# Redesigning a nanobody against a rhodanese-like protein

The surface covered by this nanobody was a patch of helices and neighbouring loops on a rhodanese-like domain-containing protein from Nitrospinota. It offered small and branched hydrophobic side chains, charges of both signs, and a stretch of backbone available for hydrogen bonding.

Target sequence: MEHISADELHNRIATLSPEDLILDVRSPSEFNEGHIEGAQNTPHEEVTGEADSLKSHKTVYVHCKMGGRAKIAAEALQGAGLENIVCVSDGGMQRWIDMDWPVVK

Starting nanobody (VHH): QVQLQESGGGLVQPGGSLRLSCAASGRISSDYYFSWFRQAPGKEREFVATALGEGGRAFYADSVQGRFTVSRDNAKNTVYLQMNSLKPEDTAVYYCAIDRIEEDDGLERYWGQGTQVTVSS

Predicted structure:
Amino acid sequence: MEHISADELHNRIATLSPEDLILDVRSPSEFNEGHIEGAQNTPHEEVTGEADSLKSHKTVYVHCKMGGRAKIAAEALQGAGLENIVCVSDGGMQRWIDMDWPVVK
Amino acid sequence: QVQLQESGGGLVQPGGSLRLSCAASGRISSDYYFSWFRQAPGKEREFVATALGEGGRAFYADSVQGRFTVSRDNAKNTVYLQMNSLKPEDTAVYYCAIDRIEEDDGLERYWGQGTQVTVSS
Repeated sequence: MEHISADELHNRIATLSPEDLILDVRSPSEFNEGHIEGAQNTPHEEVTGEADSLKSHKTVYVHCKMGGRAKIAAEALQGAGLENIVCVSDGGMQRWIDMDWPVVK
Repeated sequence: QVQLQESGGGLVQPGGSLRLSCAASGRISSDYYFSWFRQAPGKEREFVATALGEGGRAFYADSVQGRFTVSRDNAKNTVYLQMNSLKPEDTAVYYCAIDRIEEDDGLERYWGQGTQVTVSS
């Protein structure tokens, strides 16, 4: 499973296709306070319930605040048979906010 | 530092059962996640199951869904993996891992030494 930093995700954002998905595994309240445009929110405790729908994407980029929840979620999704996961395991929305990168509400 | 000790591995016939234990020493909070991984010869370590914190939720790999059950005893800082209907494909070294998610969503992971499970006729 590929692991990238928040900085690498940011570098890729402009080149993602409509078939790619950014999956934000933070809580709904954290998501509602600000998230990456176009991201889908599924809390990390619930990700395997979305496994079948997530398989339909080309690449699923899993991120959270700092990488901890993303690692747990990505491992569970890979165990559920997903082969299209990229784990944002170094940084996340905190890095996004610290770098003043665009967020939406 | 947290130290982990797995036990309960061994040799079993196909269709048999084993129960693995993973005891944690040191200070453990109830917010820690316990996970099981396994590594077969010549393969990468793969996810088996995670016991999420309190609340009883768990994740399972598709290959073990319905056959394996993870549980935890927070009073003993111990997690269990009940393995039923064992198959030769389940032969591996099984590793316990504990994950601490820091308040700032950082992750610290600690690994056990592993316990061998062999399923063969």

Every structure described here, and every gain, loss or lack of change in binding, was computed rather than measured. Residues are numbered sequentially along each chain, not by an antibody scheme, and belong to the binder unless identified as the target's. Each round made replacements in the parent, the best design up to that point.

## Round 1: Y33D, I101R and L107Y

Built from the starting design, the variant with Y33D, I101R and L107Y was predicted to be a much weaker binder. In the parent, Y33 of CDR1 hydrogen-bonded to target H44 and lay against target H44 and I72. In CDR3, I101 also touched target I72, while L107 met target G68 and K71. The variant could not be placed reliably. Two new charges beside a hydrophobic residue may have been costly, but no single replacement could be blamed.

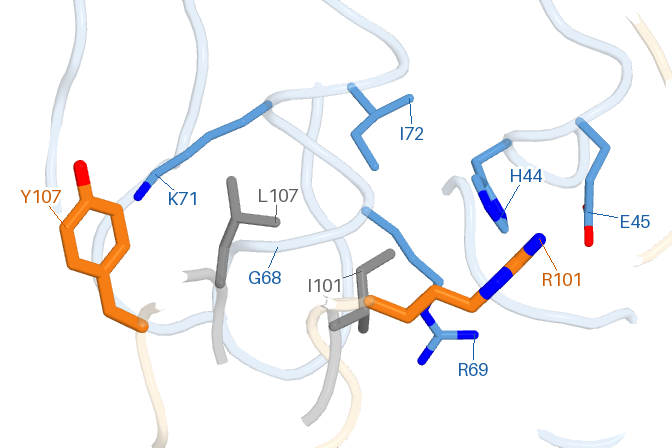
L107Y and I101R are overlaid on the parent's pose near target G68, K71 and I72, with old side chains gray, new ones orange and target residues blue. Throughout, dashed lines are the polar contacts of just the one model drawn; some don't hold up in repeat predictions, and the text doesn't count them.

## Round 2: Y33D, F59S and D104E

Together, Y33D, F59S and D104E were expected to make binding far looser. Besides replacing Y33, this removed the CDR2 ring that covered target E45, V47, T48 and A76, and lengthened a CDR3 residue that only grazed target K65 and M66. No dependable pose emerged, plausibly because two aromatic surfaces disappeared at once.

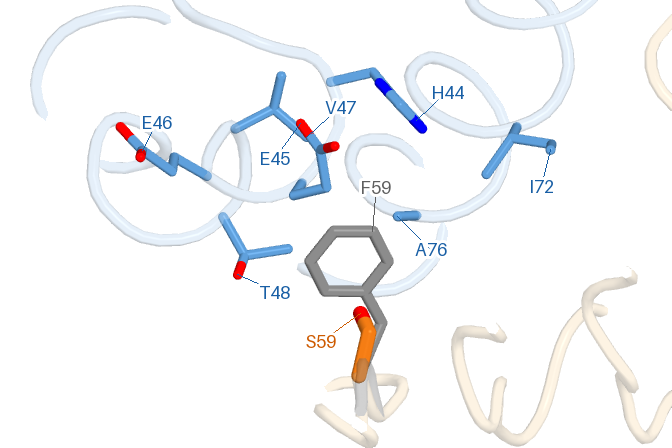
F59S is overlaid on the parent's pose beside target E45, V47, T48 and A76.

## Round 3: R109N

With R109N, predicted affinity was far lower than the parent's. R109 in CDR3 had formed a salt bridge with E75 on a target helix. Asparagine is shorter and uncharged, so it could not supply that bridge, which may explain why the variant found no convincing placement.

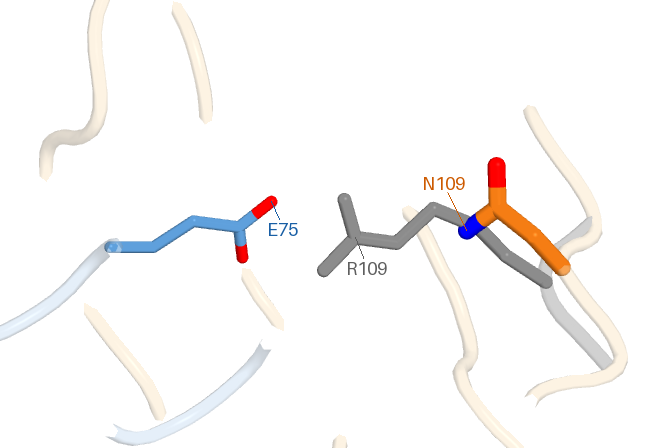
R109N is superimposed on the parent's pose with target E75.

## Round 4: R109K

R109K was predicted to be detrimental to binding, and its pose was uncertain. The penalty was smaller than for asparagine. Lysine kept the positive charge, but perhaps lacked the reach and paired hydrogen bonds that arginine could offer target E75.

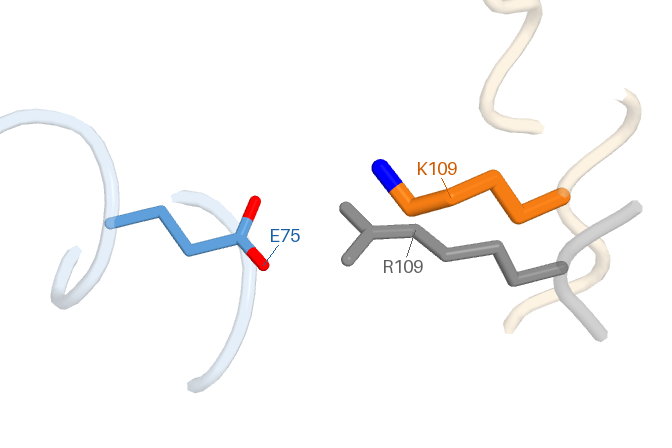
R109K is shown with target E75.

## Round 5: R109P

Given R109P, computed binding stayed about level, and the parent was kept. The bridge to target E75 vanished, and the nanobody adopted a different pose in which proline merely brushed target M66. The tie therefore did not show that arginine was dispensable in the original arrangement.

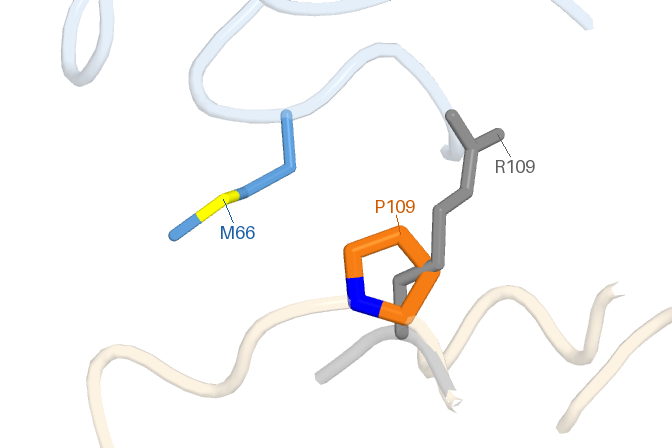
R109P appears near target M66, with the parent laid onto the new pose.

## Round 6: L52G, G106T and L107I

The modelled verdict on L52G, G106T and L107I was much worse binding. L52 in CDR2 had rested against target E45, G106 had skimmed target M66 and G68, and L107 had met target G68 and K71. The variant had no trustworthy pose. Lost surface at 52 or crowding by branched side chains in CDR3 could have contributed.

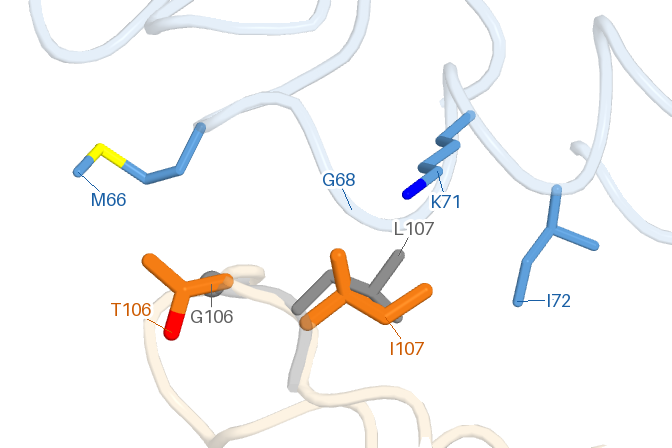
L107I and G106T are shown near target M66, G68, K71 and I72.

## Round 7: Y33T, R57K and F59T

The variant carrying Y33T, R57K and F59T was computed to be a weaker binder than its parent. Small threonines replaced the rings facing target H44 and V47, and lysine replaced the CDR2 arginine that paired with target E46. Its placement was unresolved, so reduced aromatic packing was only a plausible cause.

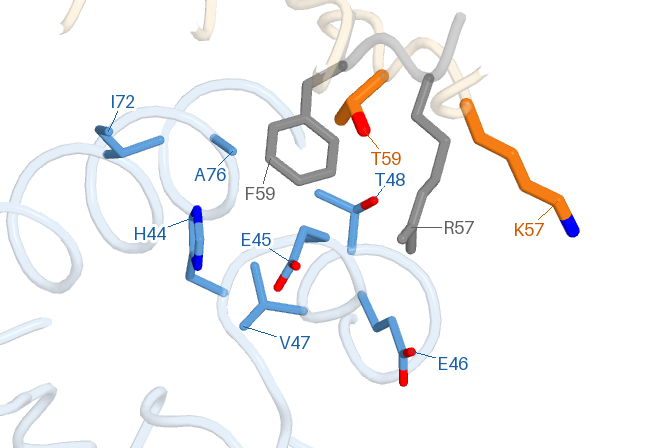
F59T and R57K are shown beside target E45, E46, V47, T48 and A76.

## Round 8: D31N

Taken alone, D31N was expected to loosen binding. D31 in CDR1 had no persistent contact with the target, and the variant could not be positioned with confidence. The contacts did not explain the loss.

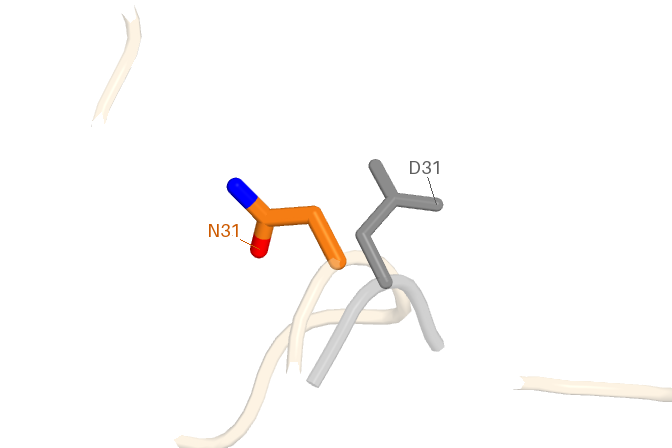
D31N is shown with no target residue close enough to draw.

## Round 9: R109I

The computed affinity of the R109I variant was far below the parent's. A branched hydrocarbon could not replace the salt bridge to target E75. Unlike the proline variant, this one settled into no credible alternative pose.

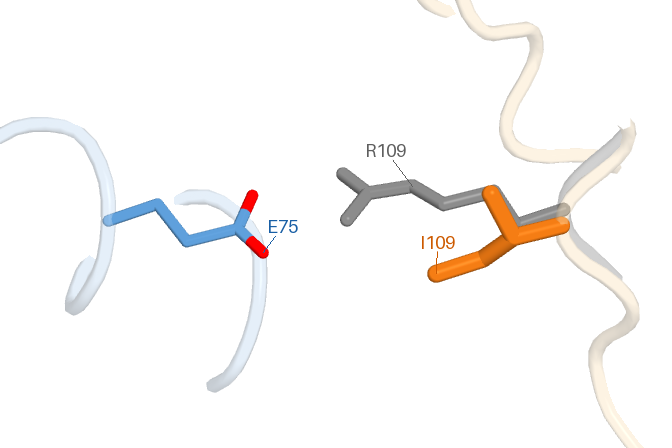
R109I is overlaid on the parent's pose with target E75.

## Round 10: I101L

I101L was predicted to benefit binding, and the variant became the parent. Isoleucine had touched target I72, whereas leucine lay against target G68 and R69. Nearby, binder D105 gained contact with target C64. Moving the side chain's branch point may have let CDR3 sit more snugly against this target loop.

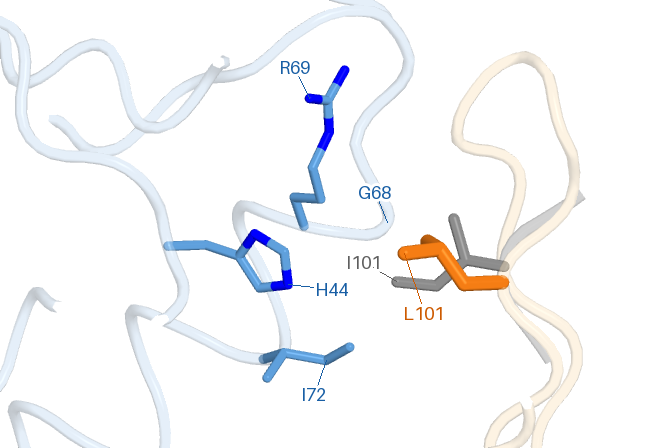
I101L is shown among target H44, G68, R69 and I72.

## Round 11: R109Y

With R109Y in the new parent, modelled binding dropped steeply, and no reliable pose was found. Tyrosine is large and can donate a hydrogen bond, but apparently neither property made up for the positive charge opposite target E75.

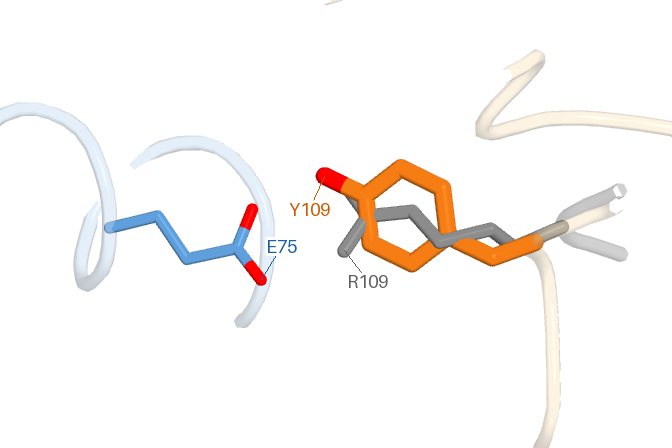
R109Y is superimposed on the parent's pose with target E75.

## Round 12: Y33F

For Y33F, the computed verdict was greatly worsened binding. Y33 had hydrogen-bonded to target H44 and leaned on target I72. Removing only its hydroxyl left the nanobody without a well-defined position, suggesting that the hydrogen bond helped to anchor it.

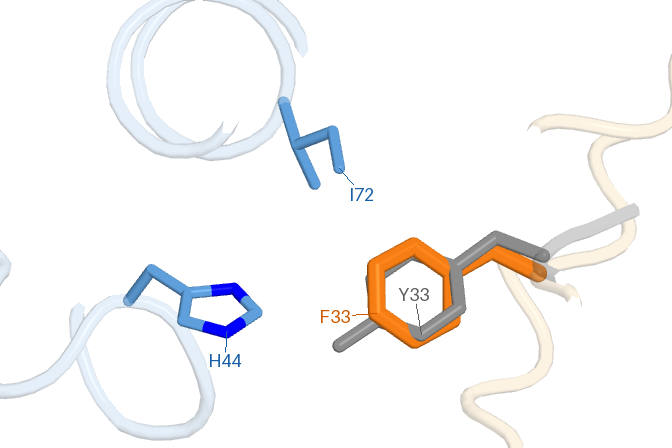
Y33F is shown beside target H44 and I72.

## Round 13: I28T

The I28T variant was predicted to be a weaker binder than the parent. Neither residue at this CDR1 position kept in contact with the target. Binder R57 lost its contact with target E45, but that indirect change offered no clear explanation.

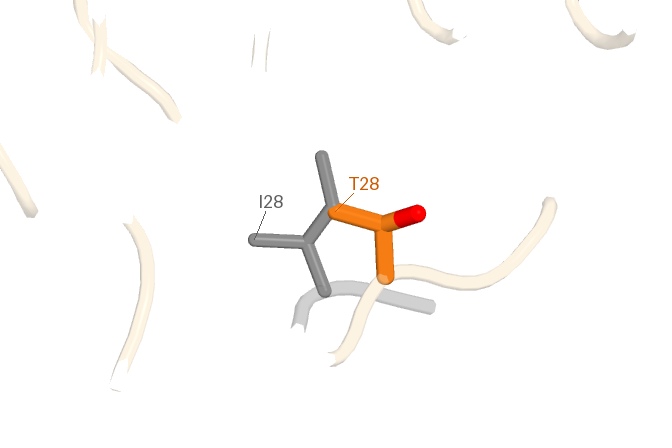
I28T is shown with no target residue within drawing range.

## Round 14: G53D

On its own, G53D was expected to tighten binding, and it was carried forward with I101L. This CDR2 position made no lasting target contact before or after. Binder R57 again lost its contact with target E45, so that loss did not distinguish the two outcomes. Replacing flexible glycine may have steadied the loop, although the contacts did not establish why the design improved.

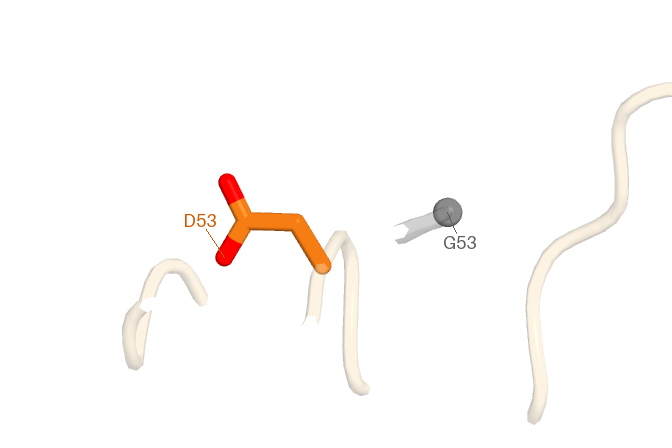
G53D is shown without any target residue near enough to include.

## Round 15: L101E, G106R and E108R

Predicted affinity was higher with L101E, G106R and E108R, and all three CDR3 replacements entered the parent. Where G106 had only grazed target G68, arginine lay along target M66 and formed a salt bridge with target D90. E101 gave up leucine's contacts with target G68 and R69, and position 108 had no stable target contact in either form.

Elsewhere, binder F47, F59 and D104 picked up contacts with target E75, I72 and K65, respectively, while L107 lost target K71. R106 offered the most direct explanation for the gain, but its effect was never isolated.

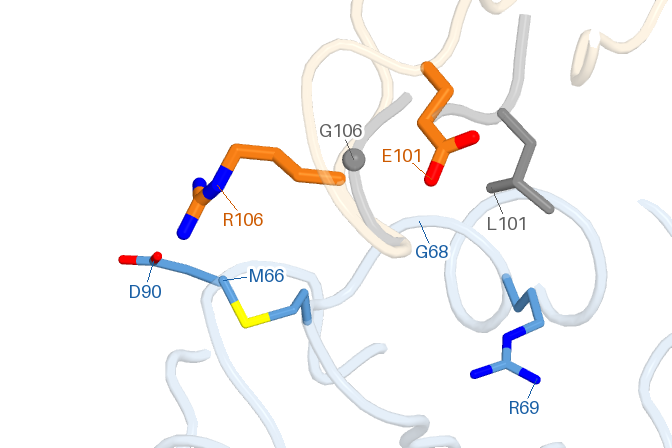
L101E and G106R are shown with target M66, G68, R69 and D90.

## Round 16: Y33F

Applied to this parent, Y33F was predicted to harm binding. The ring still rested against target H44 and I72, but the hydrogen bond was gone, and binder F59 lost contact with target I72. The penalty was milder than in round 12, perhaps because the contacts acquired since then held the pose together.

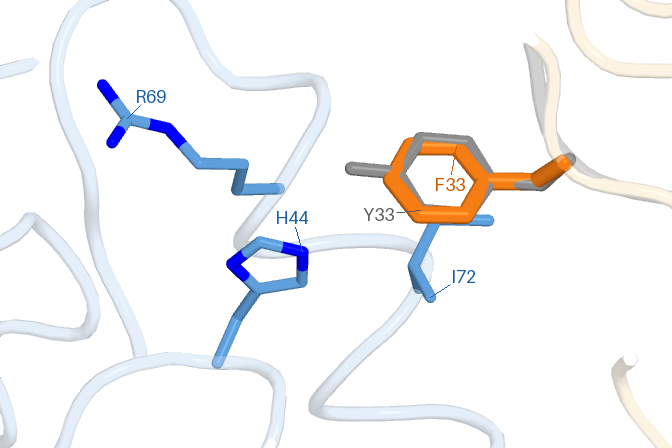
Y33F is shown with target H44, R69 and I72.

## Round 17: Y33M

Given Y33M, computed binding fell sharply, and the pose became uncertain. Methionine offered neither the hydroxyl for target H44 nor a flat ring to cover target I72. Its poorer showing than phenylalanine in the same parent suggested that the ring mattered in its own right.

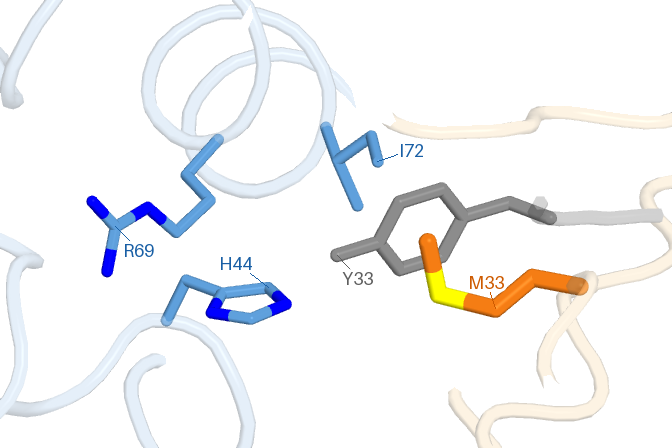
Y33M is shown near target H44, R69 and I72.

## Round 18: R57G, D99F and E102L

The predicted verdict on R57G, D99F and E102L was far worse binding. Glycine gave up R57's faint contact with target E45. In CDR3, position 99 touched target I72 as either residue, and position 102 had no consistent target partner. However, binder D104 lost its packing and salt bridge with target K65, and D105 lost target C64. The new hydrophobic residues may have distorted CDR3, though the three effects could not be separated.

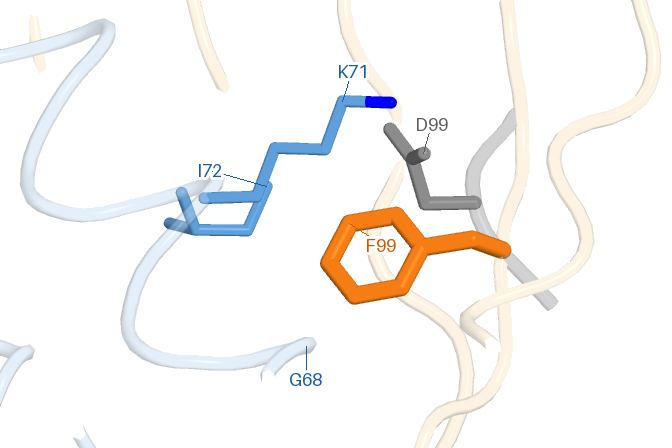
D99F is shown beside target G68, K71 and I72.

## Round 19: D105M

The D105M variant was modelled as a weaker binder than its parent. D105 in CDR3 had hydrogen-bonded to the backbone of target K65, M66 and R69, formed a salt bridge with target R69, and made a backbone-to-backbone hydrogen bond with target G68. Methionine only brushed target K65 and M66. Binder D104 also lost target K65 and L107 lost target I72, although R106 gained a hydrogen bond to the backbone of target M66. This site seemed suited to a compact carboxylate, which can accept several hydrogen bonds at once.

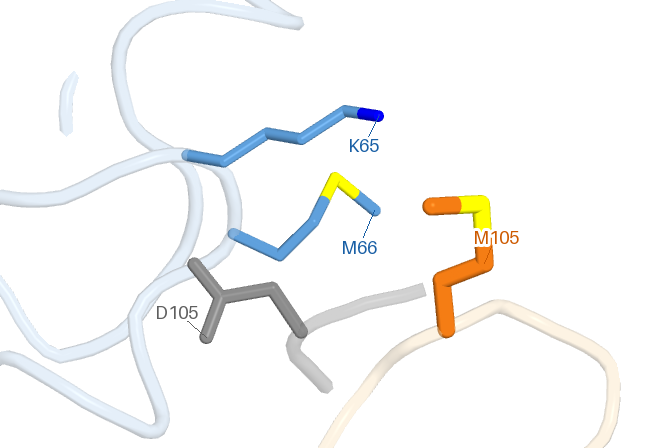
D105M appears beside target K65 and M66, with the parent laid onto the new pose.

## The final design

The best design came from round 15. It differed from the start by G53D, I101E (by way of leucine), G106R and E108R. Its predicted binding was far better than the starting design's, and its interface was modelled with confidence.

Final sequence: QVQLQESGGGLVQPGGSLRLSCAASGRISSDYYFSWFRQAPGKEREFVATALDEGGRAFYADSVQGRFTVSRDNAKNTVYLQMNSLKPEDTAVYYCAIDREEEDDRLRRYWGQGTQVTVSS

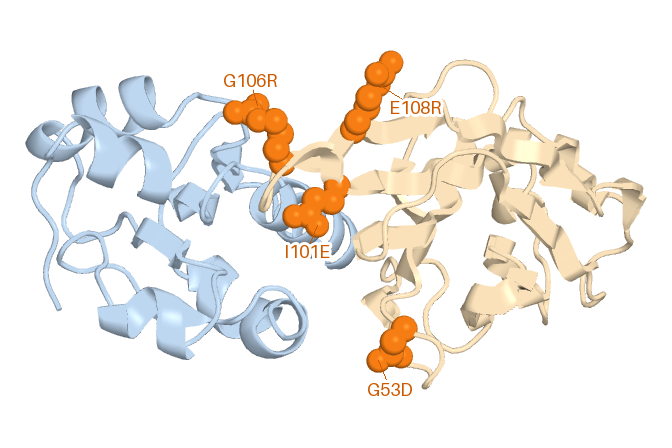
The whole final complex is shown with the target pale blue, the binder pale orange, and side chains that differ from the start as orange spheres.

## What this target wants from a binder

The predictions favored tyrosine at 33, with a hydroxyl for target H44 and a ring for target I72. They favored aspartate at 105 for the target backbone around K65 to R69 and, in this pose, arginine at 109 for target E75. Single replacements supported each of these preferences.

Evidence for other positions came from contacts and combined replacements. The favored design had an aromatic ring at 59 across the target helices, leucines at 52 and 107, an acid at 104 for target K65, and arginine at 106 for target M66 and D90. Framework residues F37, F47, A61 and D62 covered the target's E75 to A80 region but were never varied. Aspartate was preferred to glycine at 53 despite having no steady target partner.

The predictions argued against trimming the interface aromatics, making 105 hydrophobic, or exchanging R109 even for lysine. They also gave reason for care with I28 and D31 in CDR1, where replacements weakened computed binding although neither residue held the target directly.